Nanobody substitutions against a BrnT family toxin

Target, a BrnT family toxin from an unclassified Methylobacterium (possibly one domain of it): MPPDGFEGDERKRVLNLEKHGIDFRDAIGVFDHPHLTVETIRNEEVRKVSLGKMDQCVIALVWTDRVGIIRVISARAARRDERQAYTARFGA

Starting nanobody, numbered sequentially along the chain: EVQLVESGGGLVQPGGSLRLSCAASDYTFSSYDMGWYRQAPGKGREFVAAISYSGSTNYADSVKGRFTISRDNSKNTVYLQMNSLRAEDTAVYYCAALDSRRVNEDYWGQGTQVTVSS

Predicted starting complex, target first:
Amino acid sequence: MPPDGFEGDERKRVLNLEKHGIDFRDAIGVFDHPHLTVETIRNEEVRKVSLGKMDQCVIALVWTDRVGIIRVISARAARRDERQAYTARFGA
Amino acid sequence: EVQLVESGGGLVQPGGSLRLSCAASDYTFSSYDMGWYRQAPGKGREFVAAISYSGSTNYADSVKGRFTISRDNSKNTVYLQMNSLRAEDTAVYYCAALDSRRVNEDYWGQGTQVTVSS
């Protein structure tokens, strides 16, 4: 399902790029490809983790729903269990 | 609730072609990612191909270059064009509507048999 829009904190975008080598602006592209989303809770906030391919690697995009807008929190390489869940659904 | 009906399966010789169709009953079809999966006798269901709502595709390595997934949102239909068919492609092929925002709420068709034999 297509998202209604995106937002993100510019400081968090820069820090994420420095820490993980992944720009939020590129990472949101996972929503345009086959992907898998799971929910998690952190500090009483519901967060979503979307698993999708970027440059032949499975990444995890962490986000929250802000009234139909996707607010990006972080983007990182997927962990082994996350990659396994992705490949069970979409192949390697 | 989405209902999916596969068609186009059958018996074909090695090297032949088939085109599978999957018609969806829900007019919100254009918002779904769609996929094809297959299950051979004695094996688990395996991924074949997927197409996002925006038309982006993904394929299993075993079918790349031979199979093409496509969609026609005006007809609520997804297709799988299968070329250069081999005996190992013999399976029941299932269509799936993939709800990436609501995990574990995929919808599945009942399947269509594809048999590749001399």
């Amino acid at each position: 399902m297509p998202p209604d829009g995106f937002e993100g904190d510019e400081r968090k975008r820069v820090l994420n790029l420095e820490k993980h080598g992944i720009d939020f602006r590129d990472a949101i592209g996972v929503f345009d490809h086959p992907h898998l989303t799971v929910e998690t809770i952190r500090n009483e906030e519901v967060r979503k983790v979307s698993l999708g391919k970027m440059d032949q690697c499975v990444i995890a995009l962490v986000w929250t729903d802000r009234v139909g807008i996707i607010r990006v929190i972080s983007a990182r390489a997927a962990r082994r269990d996350e990659r396994q869940a992705y490949t069970a659904r979409f192949g390697a | 609730e989405v209902q999916l009906v596969e068609s186009g399966g059958g018996l074909v010789q090695p090297g032949g072609s088939l085109r599978l169709s999957c018609a969806a009953s829900d007019y919100t079809f254009s918002s779904y990612d769609m996929g094809w999966y297959r299950q051979a006798p004695g094996k688990g269901r395996e991924f074949v191909a997927a197409i996002s709502y925006s038309g982006s595709t993904n394929y299993a390595d075993s079918v790349k270059g031979r199979f093409t997934i496509s969609r026609d949102n005006s007809k609520n239909t997804v297709y799988l064009q299968m070329n250069s068919l081999r005996a190992e492609d013999t399976a029941v092929y299932y269509c799936a509507a993939l709800d990436s925002r609501r995990v574990n709420e995929d919808y599945w068709g009942q399947g269509t048999q594809v048999t590749v034999s001399s």

All structures and binding outcomes described here are computational predictions, and none was measured.

The first candidate, p.Ser31Leu/p.Ser100Asp, scored far below the starting design. Ser31 in CDR1 had rested against target Met1, while Ser100 in CDR3 had hydrogen-bonded to target His35 and, through its backbone, to Thr37. The candidate could not be placed reliably on the target, so the effects of added bulk and added charge were unresolved.

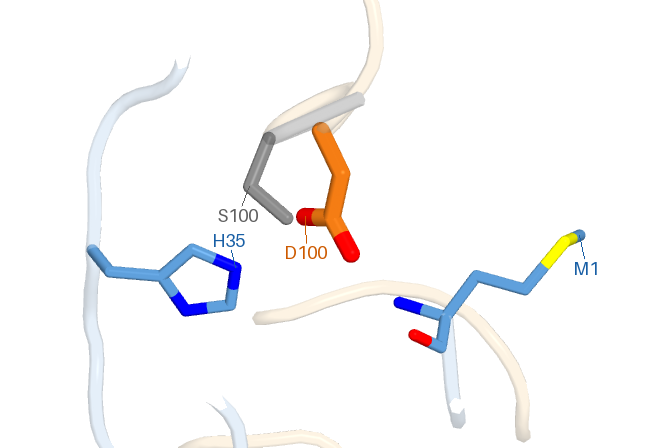
Binder p.Ser100Asp, overlaid on the earlier pose near target Met1 and His35, with the old side chain gray, the new one orange and target residues blue. Throughout, dashed lines are the polar contacts of just the one model drawn; the discussion ignores those that don't recur across predictions.

With p.Ser56Pro/p.Asp106Asn, predicted affinity fell steeply and the binding mode became uncertain. Ser56 in CDR2 had donated or accepted a hydrogen bond at target His33, and Asp106 in CDR3 had formed a salt bridge with target Arg89. Proline lacks the hydroxyl and asparagine the charge, so either loss could have mattered.

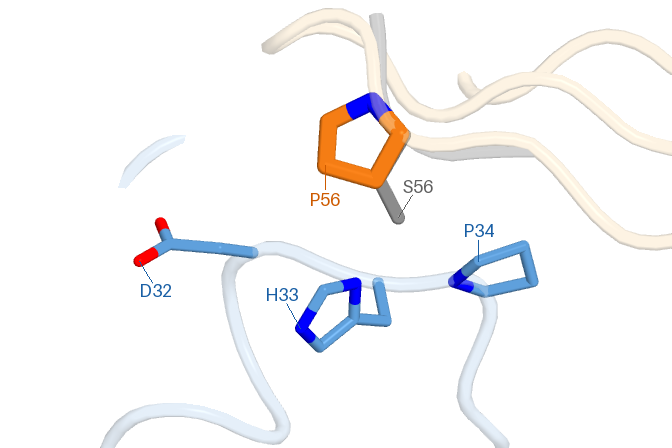
Binder p.Ser56Pro, overlaid on the earlier pose near target Asp32, His33 and Pro34.

The CDR3 pair p.Leu98Ile/p.Val103Ala was disfavored by the calculation. Leu98 had lain against target Arg89 and Phe90, and Val103 against target Leu36. Moving one branch point and shortening the other side chain may have loosened this packing, but no dependable structure emerged to show it.

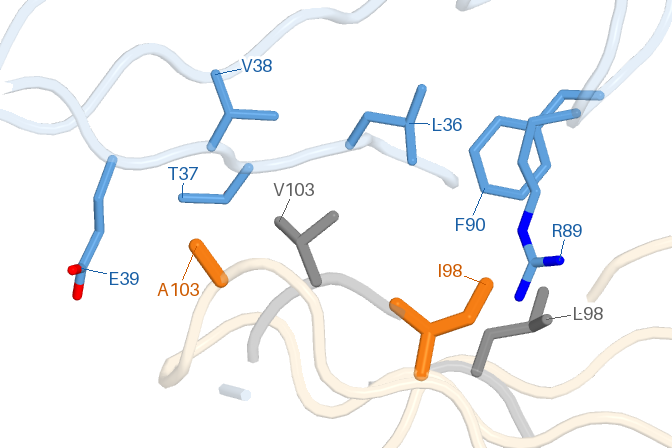
Binder p.Leu98Ile/p.Val103Ala with target Leu36, Arg89 and Phe90.

Candidate p.Ser56Tyr/p.Val103Leu scored above the starting design and became the current lead. Tyr56 gave up the hydrogen bond to target His33 but lay against both Asp32 and His33, a surface its broad ring may cover better than serine. Leu103 touched target Glu39 instead of Leu36. Binder Asn58 also gained a hydrogen bond to target Tyr86, while Ser100 lost its backbone-to-backbone bond with target Thr37. Neither substitution could be credited alone.

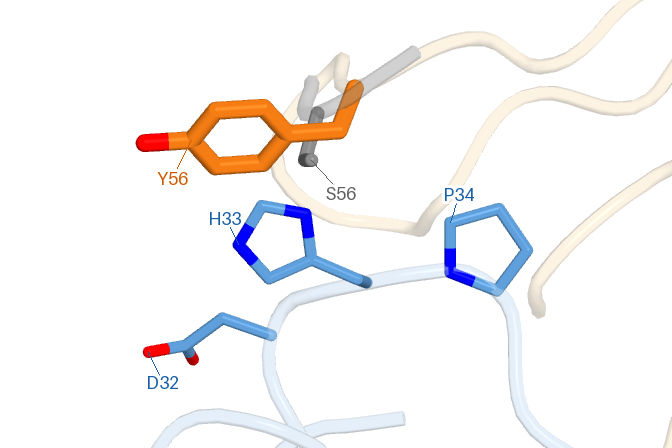
Binder p.Ser56Tyr beside target Asp32, His33 and Pro34.

Next, p.Asp33Trp/p.Tyr56Arg was predicted to bind far worse than the current lead, and yielded no trustworthy complex. Binder Asp33 in CDR1 had only grazed target His33, Pro34 and His35, where an indole may have been too large. Arginine also replaced the ring that had covered target Asp32 and His33.

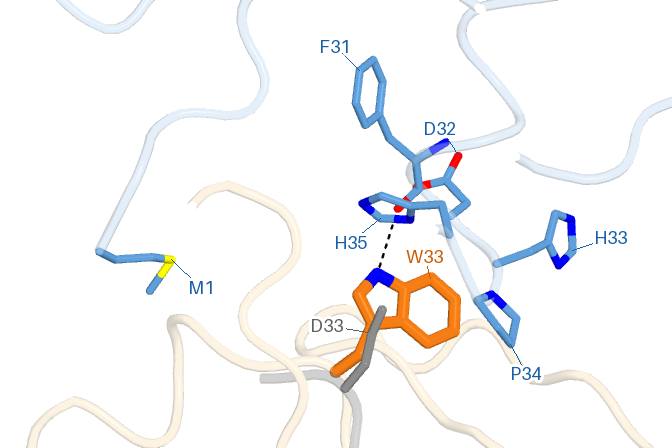
Binder p.Asp33Trp near target His33, Pro34 and His35.

The calculation strongly disfavored p.Ser52Asp/p.Ser100Asn, leaving its position on the target unsettled. Ser52 in CDR2 had hydrogen-bonded to the backbone of target Asp32 while fitting against His33 and Pro34, and Ser100 had bonded to target His35 and Thr37. Both sites may have lacked room, and a carboxylate near target Asp32 could have added repulsion.

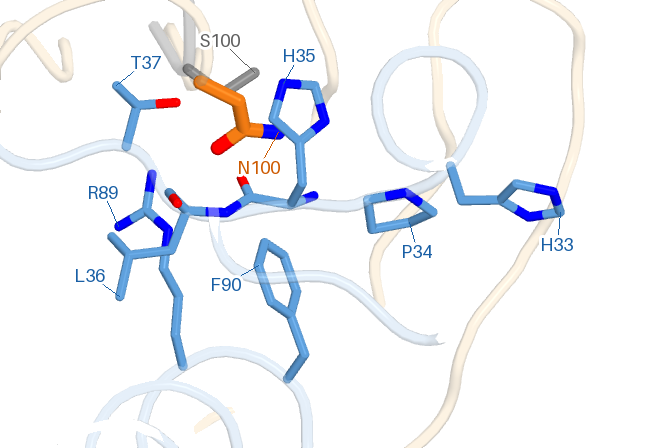
Binder p.Ser100Asn, overlaid on the earlier pose near target His35 and Thr37.

Predicted affinity rose with p.Asp99Ala/p.Arg101Tyr, which became the current lead. Arg101 in CDR3 had touched target Met1 and Pro3. Tyr101 reached a wider, largely nonpolar patch of target Pro3, Phe31, His35, Trp63 and Ile70, and its backbone hydrogen-bonded to His35. Position 99 made only glancing contact before and after, and binder Ser100 lost hydrogen bonds to target His35 and Thr37. The ring's packing was a plausible source of the gain, though removing the charge at 99 may have contributed.

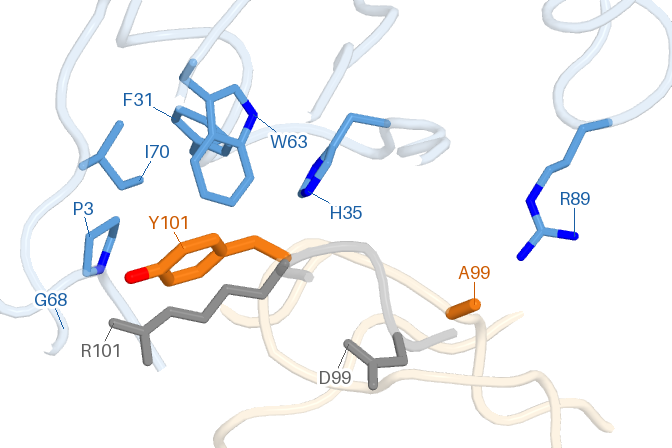
Binder p.Asp99Ala/p.Arg101Tyr with target Pro3, Phe31, His35, Trp63, Ile70 and Arg89.

Candidate p.Tyr56Arg/p.Asn58Asp scored far below the current lead. Arg56 still lay against target Asp32 and His33. Asp58 in CDR2, however, lost the hydrogen bonds that asparagine had made to target Tyr86 and the Phe90 backbone, and only brushed Pro34 and Tyr86. Binder Tyr53 lost its packing against target Asp32, while framework Tyr37 gained some against target Arg89. Aspartate lacks the amide's hydrogen-bond donor, a likely cost, but Arg56 had now appeared in two disfavored candidates.

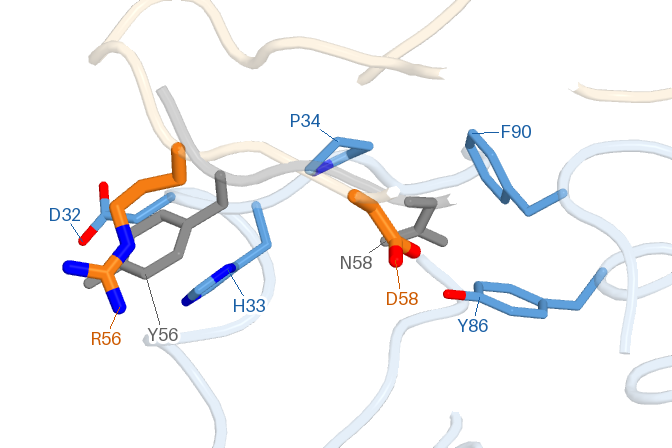
Binder p.Tyr56Arg/p.Asn58Asp with target Asp32, His33, Pro34, Tyr86 and Phe90.

For p.Ala50Glu/p.Tyr101His, predicted affinity dropped sharply and no reliable arrangement was found. Ala50 in CDR2 had sat against target Pro34 and Phe90, a nonpolar spot probably ill-suited to a long, charged side chain. Histidine offered a smaller, more polar ring to the patch around target Phe31 and Trp63.

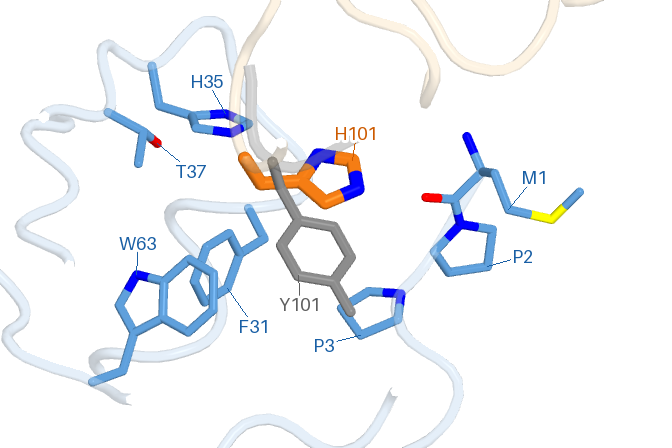
Binder p.Tyr101His, overlaid on the earlier pose near target Pro3, Phe31, His35 and Trp63.

The pair p.Asp33Glu/p.Ser52Asn was also predicted to bind much worse, with an ill-defined interface. Glutamate extended a negative charge at a position bordering target His33, Pro34 and His35. Asparagine enlarged the serine that had bonded to the target Asp32 backbone. Crowding along this target loop was possible but not demonstrated.

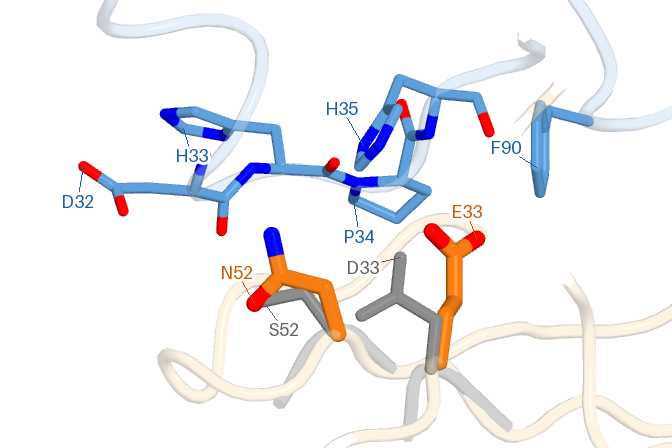
Binder p.Asp33Glu/p.Ser52Asn, overlaid on the earlier pose along target Asp32 to His35.

Candidate p.Asn58Tyr/p.Arg102Phe scored far lower than the current lead and could not be positioned with confidence. Asn58 had bonded to target Tyr86 and Phe90, and Arg102 in CDR3 to the backbone of target Met1 and Pro2. Tyrosine probably could not reproduce the amide's geometry, and phenylalanine has no side-chain donor.

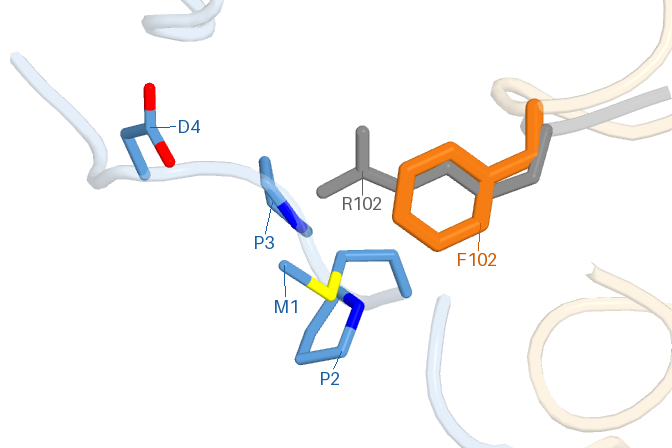
Binder p.Arg102Phe near target Met1, Pro2 and Pro3.

The calculation favored p.Asp33Gln/p.Leu103Val, making it the current lead. Where Asp33 had made only slight contact, Gln33 hydrogen-bonded to the backbone of target His35. Glutamine has glutamate's reach but can donate a hydrogen bond, which may explain the fit. Position 103 returned to valine, with no persistent target contact before or after. In CDR2, Tyr53 left target Asp32 for His35 and the Phe31 backbone, and Ser54 exchanged its bond to the target Asp32 backbone for packing against that residue.

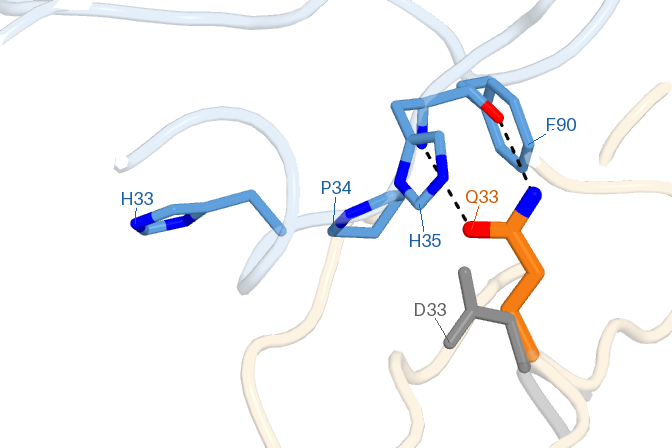
Binder p.Asp33Gln beside target His33, Pro34 and His35.

Predicted affinity fell a long way with p.Ser52Asn/p.Tyr101Leu. Asn52 kept serine's contacts with target Asp32, His33 and Pro34, so these did not explain the drop. Leu101 retained much of the nonpolar patch but lost target His35 and the hydrogen bonds to the Met1 and Pro2 backbone that Tyr101 had by then acquired. Binder Ser100 also left target His35. New bonds from binder Gln33 to target His35 and binder Arg102 to target Gly68 evidently did not compensate.

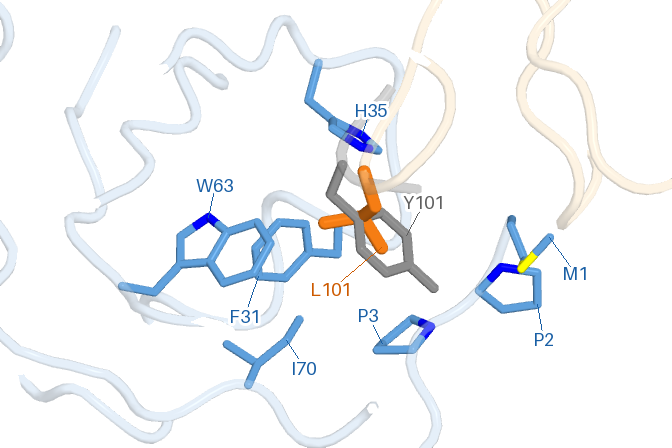
Binder p.Tyr101Leu among target Pro2, Pro3, Phe31, His35, Trp63 and Ile70.

Candidate p.Ser100Ile/p.Tyr101Arg was strongly disfavored by the calculation. Ile100 kept contact with target His35 and added Met1, but Arg101 lay outside the patch that tyrosine had occupied, merely skimming target Thr37 and Lys48. The branched isoleucine may have altered how CDR3 presented its neighbor.

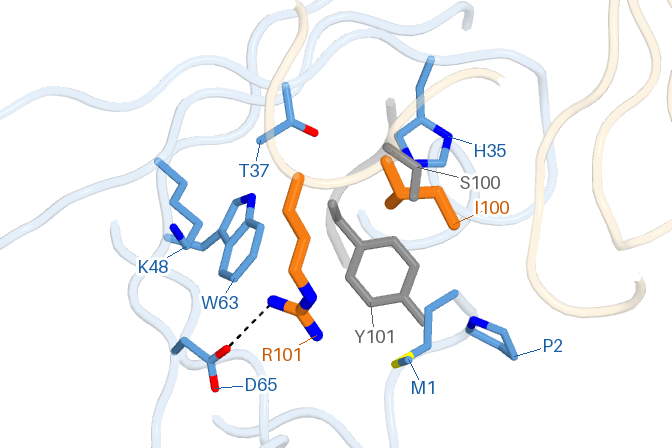
Binder p.Ser100Ile/p.Tyr101Arg with target Met1, His35, Thr37 and Lys48.

Candidate p.Tyr53Glu/p.Tyr101Arg scored about level with the current lead, which was retained. Glu53 kept none of tyrosine's contacts with target Met1, Phe31 and His35. This time Arg101 lay against target Phe31, Trp63 and Ile70, and its backbone bonded to His35 and Thr37. Arginine's flat guanidinium can stack on aromatic rings and may have partly replaced tyrosine, but the contacts did not explain why losing Tyr53 carried no apparent cost.

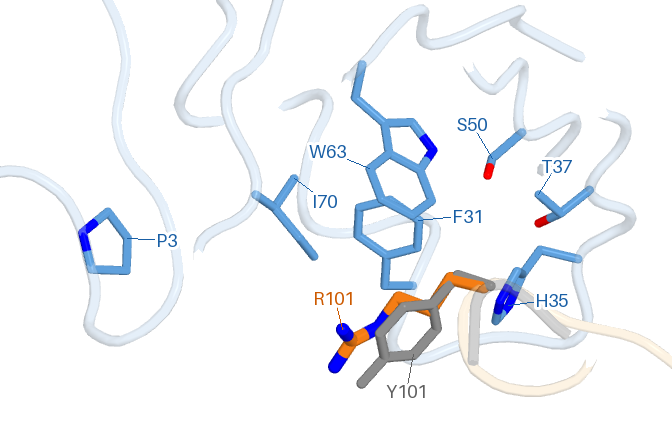
Binder p.Tyr101Arg with target Phe31, His35, Thr37, Trp63 and Ile70.

With p.Ser52Trp/p.Tyr101Met, the nanobody was predicted to bind far worse, and no credible complex was obtained. Tryptophan was probably too bulky for serine's place against target His33 and Pro34. Methionine kept nonpolar character at 101 but lacked tyrosine's ring and the hydroxyl available to the target's N-terminal backbone.

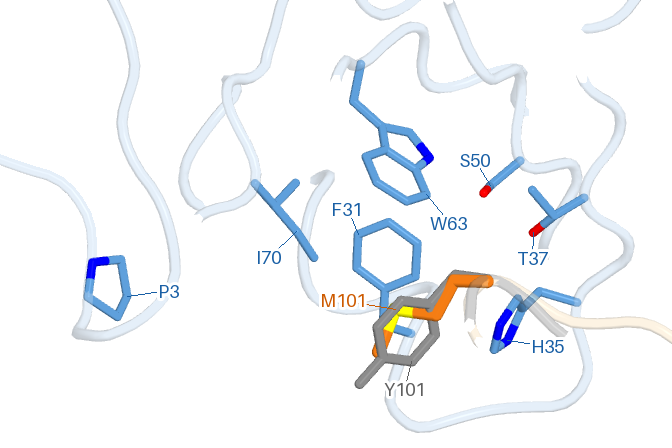
Binder p.Tyr101Met near target Pro3, Phe31, His35, Trp63 and Ile70.

Candidate p.Tyr53Trp/p.Arg102Ser scored above the current lead and replaced it. Trp53 kept the bond to the target Phe31 backbone and the packing against Met1 and His35, and added Pro2, though it lost the bond to the Met1 backbone. Arg102 had by then been only marginally in touch with the target, as was Ser102. Binder Gln33 gained a further bond to target His35, while Leu98 lost contact with target Arg89. The larger ring plausibly helped, although its effect was not isolated.

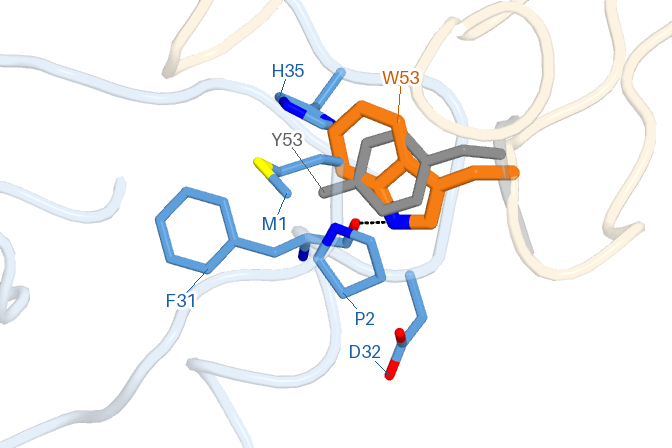
Binder p.Tyr53Trp with target Met1, Pro2, Phe31 and His35.

Predicted affinity fell markedly with p.Trp53Tyr/p.Tyr101Arg. Tyr53 kept only the bond to the target Phe31 backbone. Arg101 again reached target Phe31, Trp63 and Ile70, but lost tyrosine's contacts with Met1, Pro2 and Pro3. Binder Ser31 also released target Met1, and Gln33 lost a bond to target His35, although Leu98 regained target Arg89. The combined loss of contact with the target's N-terminus was a possible cause.

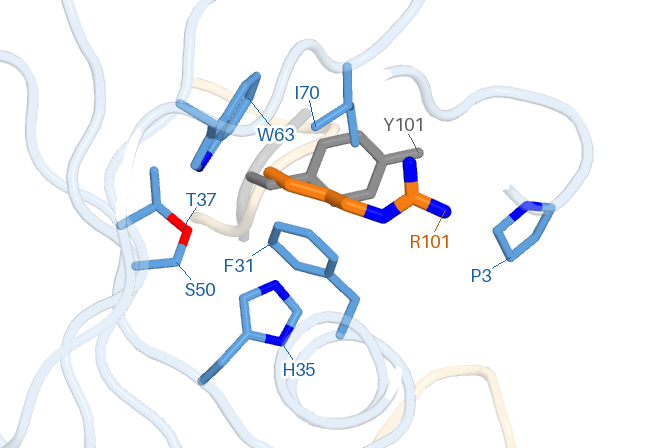
Binder p.Tyr101Arg near target Pro3, Phe31, His35, Thr37, Trp63 and Ile70.

The best design overall carried p.Asp33Gln/p.Tyr53Trp/p.Ser56Tyr/p.Asp99Ala/p.Arg101Tyr/p.Arg102Ser. It was predicted to bind far better than the starting nanobody, with a confidently modelled interface.

Final nanobody: EVQLVESGGGLVQPGGSLRLSCAASDYTFSSYQMGWYRQAPGKGREFVAAISWSGYTNYADSVKGRFTISRDNSKNTVYLQMNSLRAEDTAVYYCAALASYSVNEDYWGQGTQVTVSS

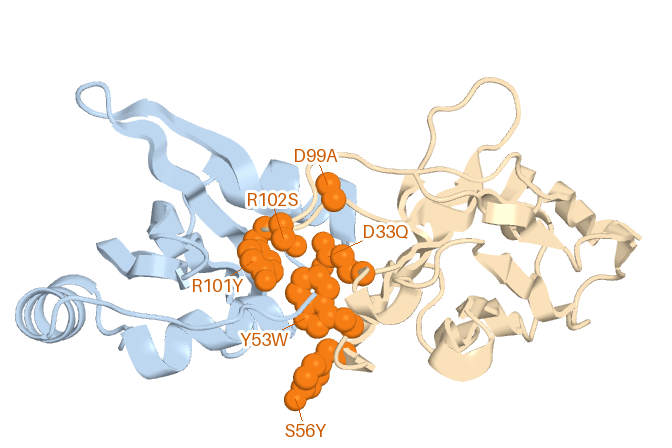
The whole final complex, with the target pale blue, the binder pale orange and side chains that differ from the start as orange spheres.

Taken together, the predictions favored aromatic coverage around the target loop from Asp32 to His35, with small or neutral polar residues close against it. Binder Trp53 covered target Met1, Pro2 and His35, and Tyr56 covered target Asp32 and His33. Binder Tyr101 filled the patch of target Pro3, Phe31, His35, Trp63 and Ile70 while bonding to the N-terminal backbone. Candidates with histidine, leucine or methionine at 101 were disfavored, and arginine held level only alongside Glu53. A neutral amide at binder position 33 suited target His35, and small residues were accepted at 99 and 102.

Toward the target's C-terminus, the predictions favored keeping binder Asn58 for Tyr86 and Phe90, Asp106 for Arg89, and Ala50 and Leu98 for nonpolar contact with Phe90. Framework Tyr37 and Phe47 also engaged this end of the target but were never varied. The changes to avoid, on this evidence, were enlarging binder Ala50, Ser52 or Ser100, replacing Asn58, and placing proline or arginine at 56. Because every candidate changed two residues, these preferences remained inferences from paired substitutions.